# Side-chain chemistry at the interface between a minibinder and a bacterial transglutaminase

A protein surface rich in arginine and lysine poses a double problem for a binder. These side chains end in positive charges that are costly to remove from water, yet their long hydrocarbon stems also offer nonpolar surface. The site studied here, on a bacterial transglutaminase, mixed such residues with aliphatic ones across a helix and a neighboring strand.

The target sequence was: MKTVSNVDISAGIKRHIATERRKSADKKFHVNYRGKNLALDLIRVHDDRLSSLGGGKYFACVDMKAADGTVYDIDFVMAGQAGSMTVTETSVHKINGKPLYNWKEQGGSWKKVRVS

The starting design, a three-helix minibinder of 73 residues, was: NEKEELEDVAELMLEEIENYLDSKEYKSAFKQAREVEKYWKEGGGDKGEIYVKMMFLVAKVYKIIVKIKKKEQ

The predicted pose of the binder on its target:
């Protein structure tokens, strides 16, 4: 069984984003956030933040931009193997640089902790 | 498939380079230009439309870096 590398995670998330954009009528990446459908253009994948979360799960985060100029940092959780990774969770992490939650390691796994 | 993934990933890397250039993040653009060339070559990419886009954009990045280094001398 091959180890999943940061290159594998990066390729996986970029393929996911490209595939979802190709499927959409407006060719944008869509995220539902608090009942609102965000239509987003890619800014960058943060290749320096790719990591394992433990338990066969992997992390990527991506900066994206809405038509109104708002910048969203989107977190992705992925599972699977090199060349066949799937996204299992998508969440809005930051809005214009301000986090909605922080990642915290608890008991050997990573959890989201809301910013109060 | 492997060819579709190669093309999808490379195209997003080109978009990232364009965004870096638009924001004047030239060091990041240069790094990504090297990475997309490596990714394409190692993945066995052909010399089709994406390759042509890649070579033009990478050349643009390189010219900017050379111009910056000349001004620093």
């Amino acid at each position: 069984m091959k180890t999943v590398s940061n290159v594998d995670i990066s390729a996986g998330i970029k393929r996911h984003i490209a595939t979802e954009r190709r499927k959409s009528a407006d060719k944008k990446f869509h995220v539902n956030y608090r009942g609102k459908n965000l239509a987003l253009d890619l800014i960058r994948v943060h290749d320096d933040r790719l990591s394992s979360l433990g338990g066969g799960k992997y992390f990527a985060c991506v900066d994206m931009k809405a038509a109104d100029g708002t910048v969203y940092d989107i977190d992705f959780v992925m599972a699977g193997q090199a060349g066949s990774m799937t996204v299992t969770e998508t969440s809005v992490h930051k809005i214009n640089g301000k986090p909605l939650y922080n990642w915290k390691e608890q008991g050997g796994s990573w959890k989201k902790v809301r910013v109060s | 498939n492997e060819k579709e993934e190669l093309e999808d990933v490379a195209e997003l890397m080109l978009e990232e380079i364009e965004n870096y250039l638009d924001s004047k993040e030239y060091k990041s653009a240069f790094k990504q230009a090297r990475e997309v060339e490596k990714y394409w070559k190692e993945g066995g990419g052909d010399k089709g439309e994406i390759y042509v886009k890649m070579m033009f954009l990478v050349a643009k990045v390189y010219k900017i870096i050379v111009k910056i280094k000349k001004k620093e001398q």

All structures and outcomes described here were computed predictions, and none was tested by experiment. Each candidate was made from, and compared with, the best design up to that point, called the working design. Mutations always refer to the binder.

## 1. E4Q and E35Q

In the starting design, E4 on helix 1 formed a salt bridge with target R22, while E35 on helix 2 had no steady target contact. The binding prediction for E4Q with E35Q was a gain, and the candidate became the working design.

Q4 rested against target R22, and Q35 grazed target D47. Binder E16 gained contact with target L42, while binder D8 lost contact with target A18. Removing a negative charge near D47 may have helped, although neither mutation was tested alone.

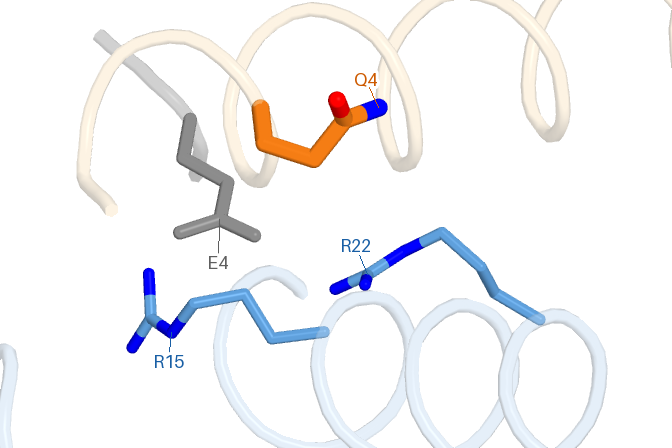
E4Q is shown with the old side chain in gray, the new one in orange, and target R15 and R22 in blue. Here and below, any dashes link polar atoms that lie close in one sampled model; the text follows the consensus of the predictions, so the two can differ.

## 2. D8L, E15K and E16G

Binder D8, E15 and E16 paired with target R22, R21 and K14, respectively. E16 also lay against target L42 and R44 and hydrogen-bonded to the backbone of V45. According to the prediction, the candidate carrying D8L, E15K and E16G bound far worse than the working design, and it was discarded.

No reliable bound arrangement emerged. Stripping acids from a helix facing a basic surface, while adding a lysine, probably spoiled the charge match.

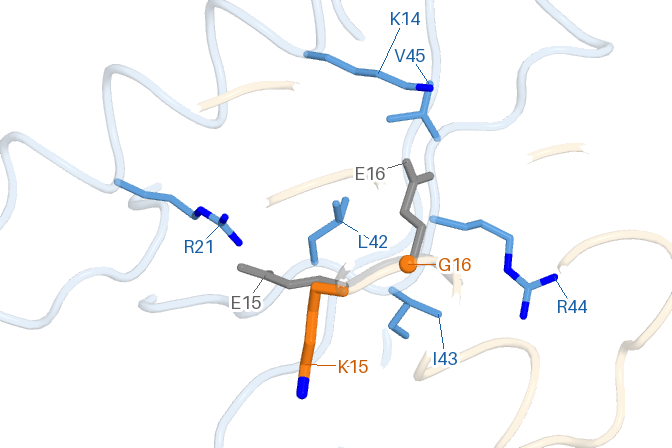
E16G and E15K are laid onto the earlier design's pose beside target K14, R21 and L42 to V45.

## 3. G43Q, F56K and K70L

G43 on helix 2, and F56 and K70 on helix 3, made no lasting contact with the target. For G43Q, F56K and K70L together, predicted binding was higher, and all three were carried forward.

The new residues also stayed off the target, but binder D8 regained target A18 and binder M13 settled against target K14. An indirect effect on the fold was plausible, since glutamine suits a helix better than glycine, but no single mutation could be credited.

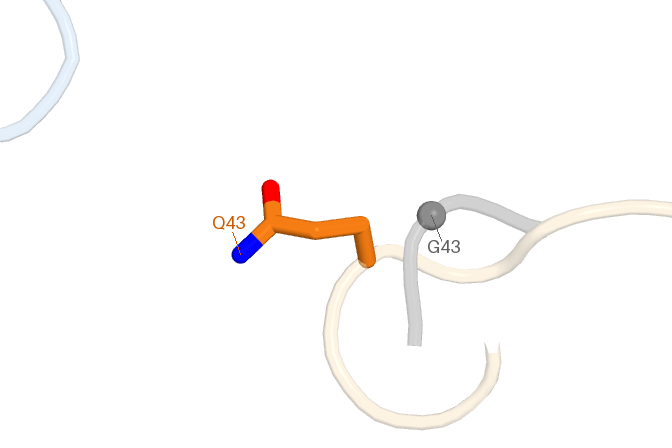
G43Q is shown with no target residue close enough to be drawn.

## 4. D8L, L12E and Y20Q

Binder D8 touched target A18 and paired with R22, binder L12 nestled among target K14, I17, A18, R21 and L42, and binder Y20 lay against target R44. With D8L, L12E and Y20Q present, modelled binding appeared diminished, and the candidate was dropped.

L8 met target A18 and R22 without a charge pair. E12 lost target I17 and formed a salt bridge with R21, while binder E15 lost its own. Q20 bonded to the backbone of target I43, which binder N19 released. New polar links from binder E11 to target R22 and from binder S28 to target R44 apparently could not offset the lost packing and pairing.

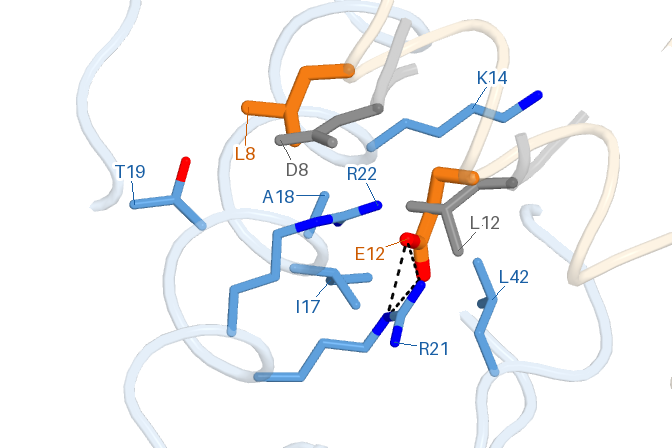
L12E and D8L are shown with target residues including I17, A18, R21, R22 and L42.

## 5. E16K and Y20W

Binder E16 linked K14 on the target helix to the target strand, where binder Y20 leaned on R44. The affinity of the candidate with E16K and Y20W was estimated to be far lower than that of the working design, which was retained.

The binder could not be placed with confidence. Lysine would probably be repelled between target K14 and R44, though the bulk of tryptophan may also have interfered.

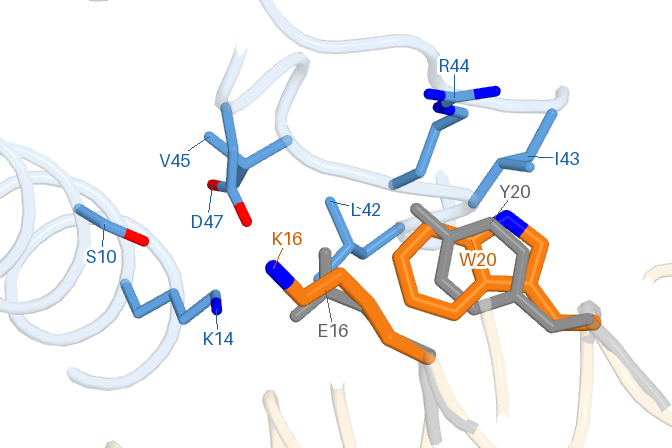
E16K and Y20W are laid onto the earlier design's pose near target residues including K14, R44 and V45.

## 6. N19L and E25G

Binder N19 hydrogen-bonded to the backbone of target L42 and I43, and binder E25, in a loop, paired with target R44. With N19L and E25G, the computed association was much weaker than in the working design, and neither was kept.

The complex had no dependable geometry. A leucine side chain cannot form hydrogen bonds and glycine offers no charge, so the hold on the strand had probably loosened.

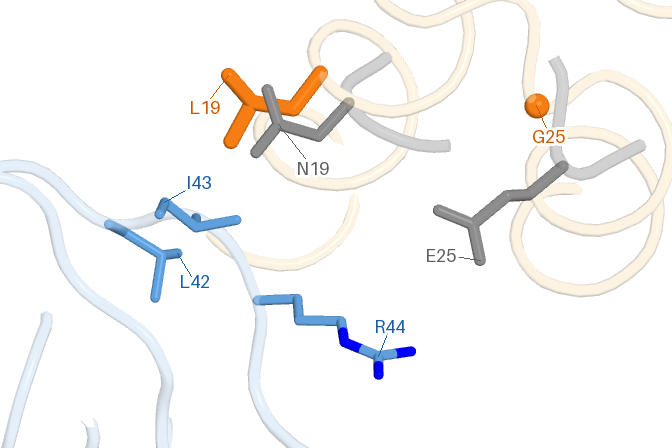
N19L and E25G are shown with target L42, I43 and R44.

## 7. L6V and K38R

Neither L6 on helix 1 nor K38 on helix 2 steadily touched the target. The binding prediction for L6V with K38R was essentially no change, and the working design stood.

V6 and R38 likewise stayed clear of the target, consistent with conservative substitutions outside the interface.

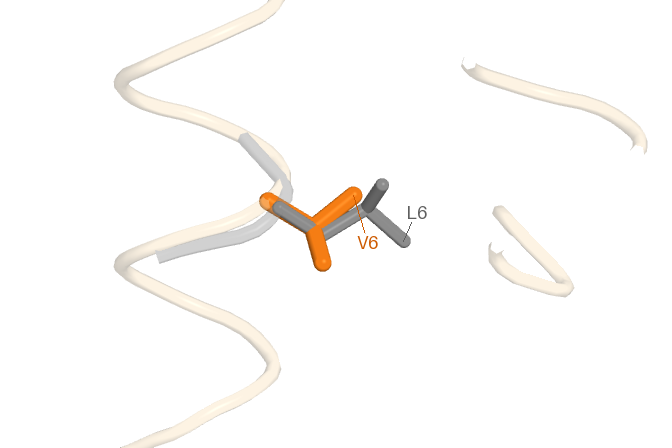
L6V is shown without target residues, none being near enough to draw.

## 8. E5Q and Y39V

Binder E5 lay against target R15, while Y39 on helix 2 brushed target A11. The candidate carrying E5Q and Y39V was predicted to bind worse than the working design and was set aside.

Q5 only skimmed R15, and V39 had no steady partner. Either the loss of negative charge near the arginine or the removal of the aromatic ring could have been responsible.

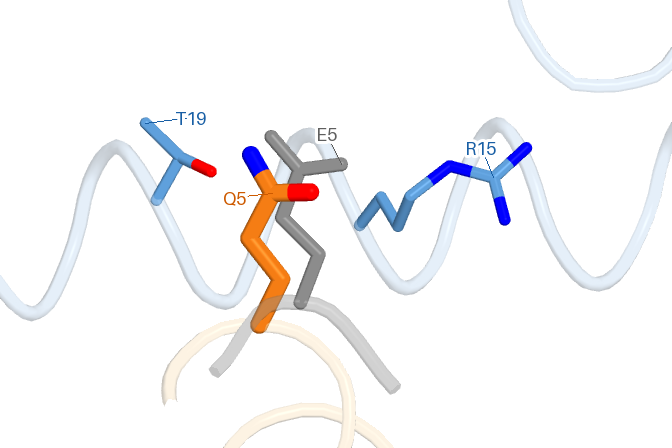
E5Q is shown with target R15 and T19.

## 9. D8I and N19M

Binder D8 engaged target A18 and R22, and binder N19 held the backbone of target L42 and I43. For D8I with N19M, predicted binding was far lower, and the pair was rejected.

No trustworthy placement was found. Both replacements were nonpolar, suggesting that hydrophobic surface was a poor substitute for the salt bridge, the backbone hydrogen bonds, or both.

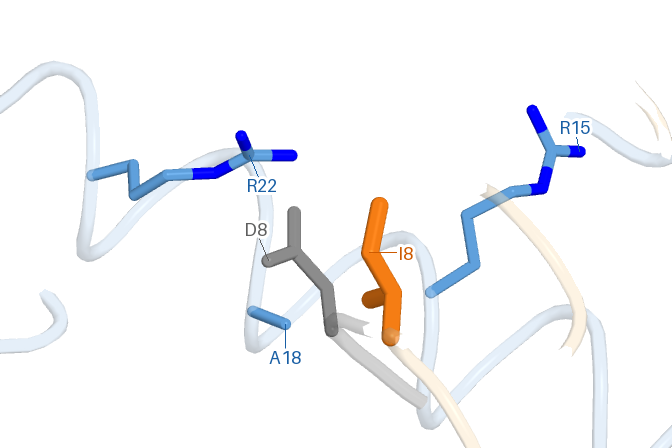
D8I is shown with target R15, A18 and R22.

## 10. L12R, E16L and Y20Q

Binder L12 sat between the target helix and L42, binder E16 paired with target K14 and gripped the strand, and binder Y20 met target R44. With L12R, E16L and Y20Q present, modelled binding appeared greatly diminished, and the working design was unchanged.

The binder's position was left uncertain. Adding an arginine and removing an acid probably both opposed the site's positive charge, although their effects could not be separated.

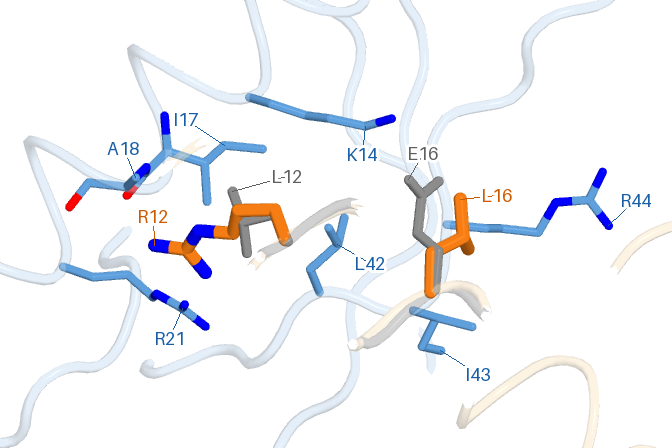
L12R and E16L are laid onto the earlier design's pose near target residues including K14, I17, R21 and R44.

## 11. V9E and L12E

Binder V9 fitted against target A11, K14 and R15, one helical turn from binder L12 and its patch around target I17 and L42. Affinity with V9E and L12E was estimated to be far below that of the working design, and the candidate was discarded.

No convincing complex was obtained. L12E had still allowed a defined complex in candidate 4, so charging both nonpolar positions may have made the cost of shedding water too great.

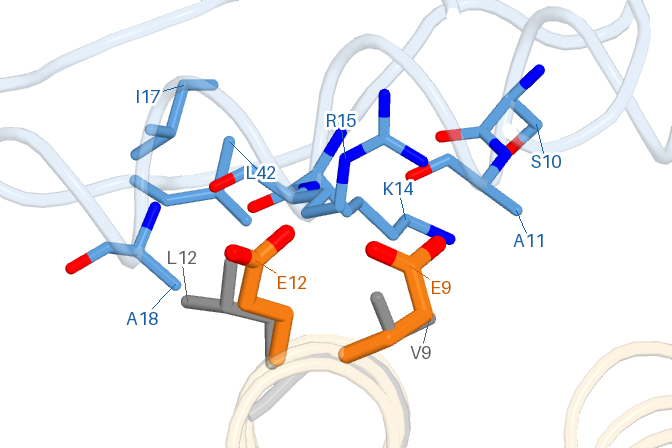
L12E and V9E are laid onto the earlier design's pose near target residues including A11, K14, I17 and L42.

## 12. I50V and K67L

I50 and K67, both on helix 3, had no steady target partners. With I50V and K67L, the computed association was stronger than before, and this candidate became the working design.

Neither new residue engaged the target, but binder Y39 now sat firmly against target A11. A small adjustment of the helical bundle was possible, though the contacts gave no direct explanation.

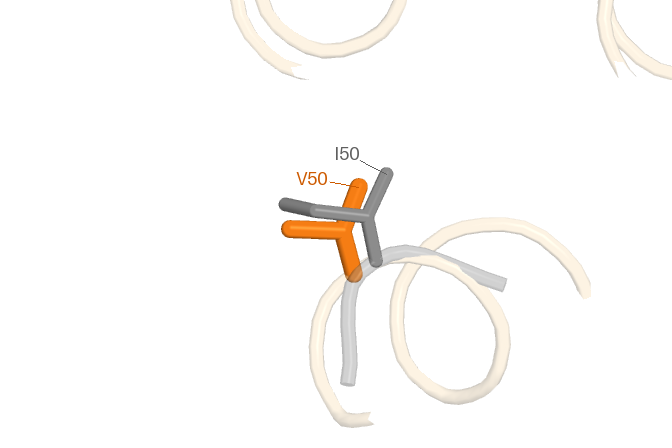
I50V is shown with no target residue within drawing range.

## 13. Q4E and V58R

Binder Q4 rested on target R22, while V58 on helix 3 lay outside the interface. The binding prediction for Q4E with V58R was a loss, so Q4 and V58 remained.

E4 recovered its original salt bridge with R22, and R58 found no steady target contact. An added charge pair thus did not guarantee improvement. It may have been worth little beside the existing pairing of binder D8 with R22, or R58 may have disturbed the fold.

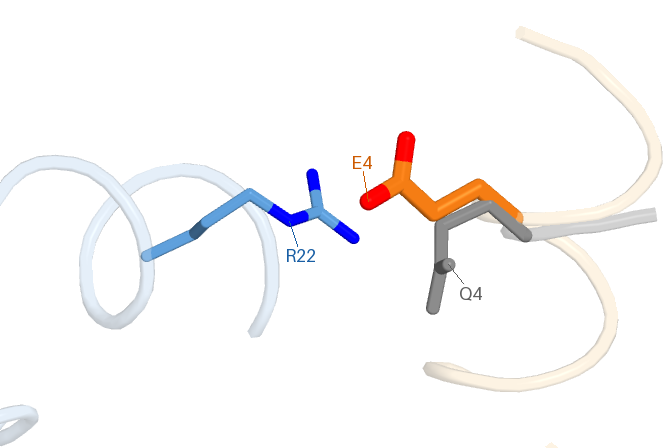
Q4E is shown with target R22.

## 14. E2R and K63R

E2 on helix 1 and K63 on helix 3 made no persistent target contact. According to the prediction, the candidate with E2R and K63R bound about as well as the working design, and it was not adopted.

Neither arginine engaged the target, which probably explained why even a charge reversal was tolerated.

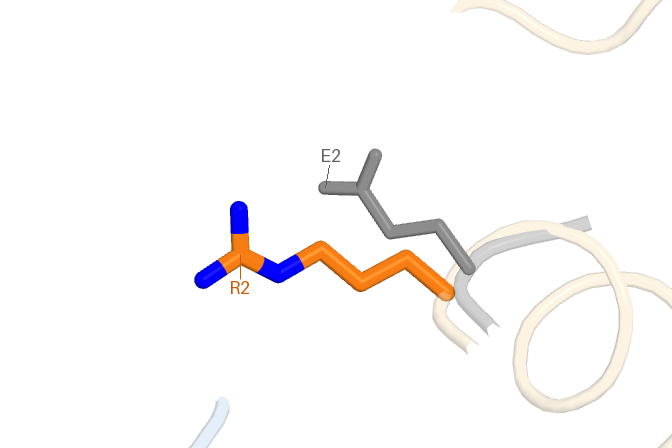
E2R is shown with no target residue near enough to appear.

## 15. E15I, Q32E and K47P

Binder E15 paired with target R21, Q32 on helix 2 grazed target K14 and D47, and binder K47 lay in a loop off the interface. For E15I, Q32E and K47P, predicted binding was roughly steady, and the working design stayed in place.

I15 gave up the salt bridge and only brushed target L42, whose backbone bond to binder N19 was lost. E32 paired with target K14 but approached the like charge of D47. Gains and losses may have cancelled, or the pairing with R21 may have been dispensable.

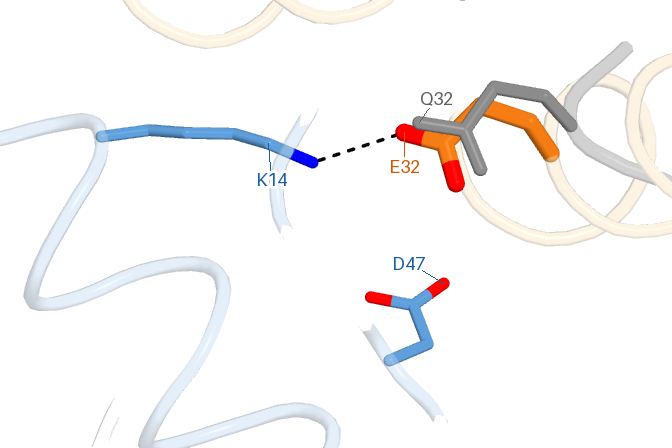
Q32E is shown with target K14 and D47.

## 16. V9G and E25D

Binder V9 covered target A11, K14 and R15, and binder E25 paired with target R44. With V9G and E25D present, modelled binding appeared sharply diminished, and both were rejected.

G9 made only glancing contacts, and the shorter D25 no longer held R44. Binder E5 also lost its packing against target R15, as did binder L12 against target R21. Glycine probably left a gap and made the helix less stable, although the missing salt bridge could have contributed.

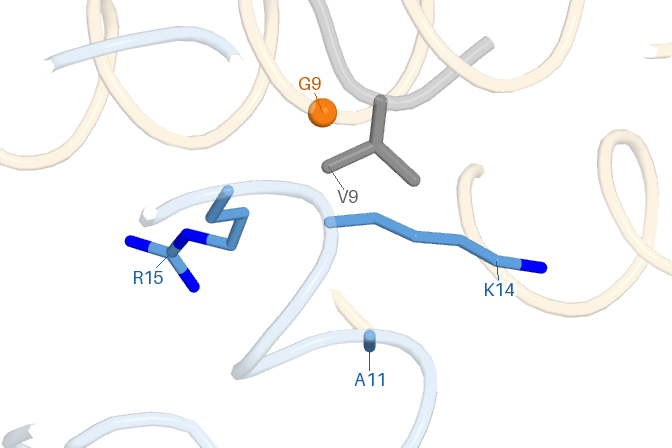
V9G is shown with target A11, K14 and R15.

## 17. N19I and Q32E

Binder N19 bonded to the backbone of target L42 and I43, while binder Q32 lightly touched target K14 and D47. Affinity with N19I and Q32E was estimated to be far lower than that of the working design, and the candidate was dropped.

I19 leaned on target I43 without hydrogen bonding, and binder D8 lost target A18. E32 made the same contacts as in candidate 15, where it had been tolerated, which pointed to the loss of the asparagine amide as the likelier cause.

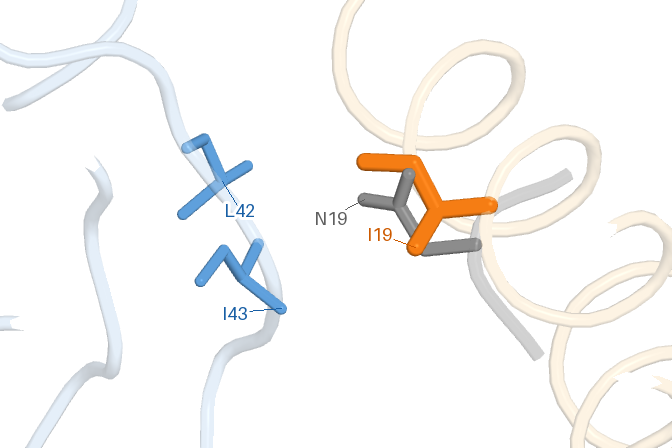
N19I is shown with target L42 and I43.

## 18. V9A, E15R and Y39Q

Binder V9 lay against target A11, K14 and R15, and binder E15 paired with target R21. Binder Y39 rested on target A11 and hydrogen-bonded to target R15. With V9A, E15R and Y39Q, the computed association was much weaker than in the working design, and none was kept.

A9 and Q39 had no steady target contact, and the new arginine touched target L42 while sitting near the like charge of R21. Binder E5 and D8 lost their packing against target R15 and A18, respectively. Poorer packing and repulsion may have acted together.

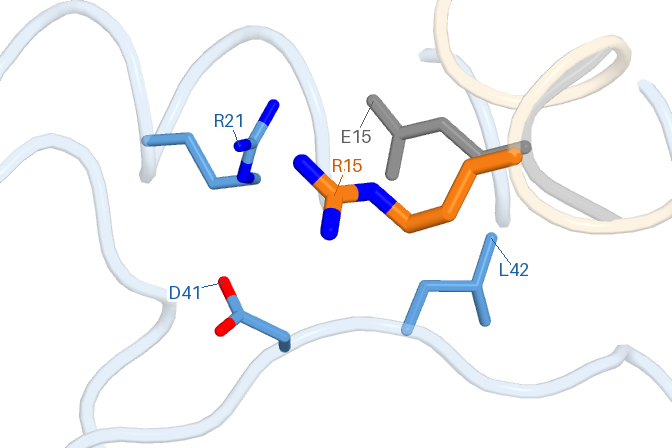
E15R is shown with target R21, D41 and L42.

## The final design and the preferences of the site

The best design was candidate 12, which carried E4Q, E35Q, G43Q, I50V, F56K, K67L and K70L and was predicted to bind far better than the start.

Its sequence was: NEKQELEDVAELMLEEIENYLDSKEYKSAFKQARQVEKYWKEQGGDKGEVYVKMMKLVAKVYKIIVLIKLKEQ

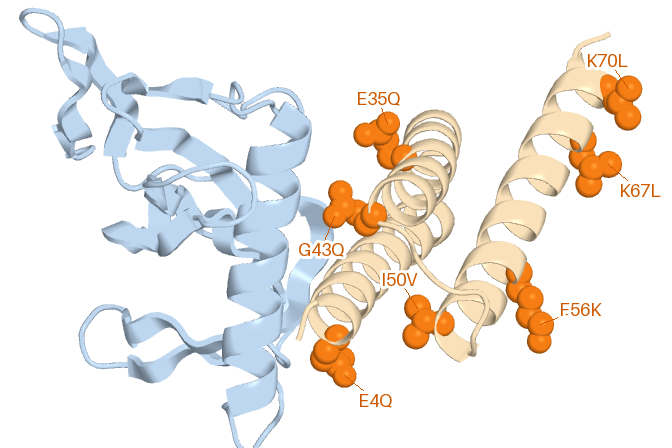
The final complex is shown with the target in pale blue, the binder in pale orange, and side chains that differ from the start as orange spheres.

The predictions favored an interface carried by helix 1, with a nonpolar center and a polar, largely acidic surround. At the center, binder V9 and L12 supplied branched aliphatic side chains to the target helix and L42, supported by binder M13 on target K14 and binder Y39 on target A11 and R15. Along the target strand, the favored residues were an acid at binder position 16, reaching both K14 and the V45 backbone, and an amide at position 19 for the backbone of L42 and I43. Binder E5, D8 and E25 faced target R15, R22 and R44, respectively, with binder Y20 also resting on R44. Positions 4 and 15 could do without an acid in the combinations tried.

The predictions disfavored candidates with charges at position 9 or 12, smaller residues at 9, positive charges at 15 or 16, or nonpolar replacements at 8 or 19. Because mutations always came in groups, these assignments remained inferences. Every predicted gain left the central contact residues intact and altered only the rim of the interface or positions outside it.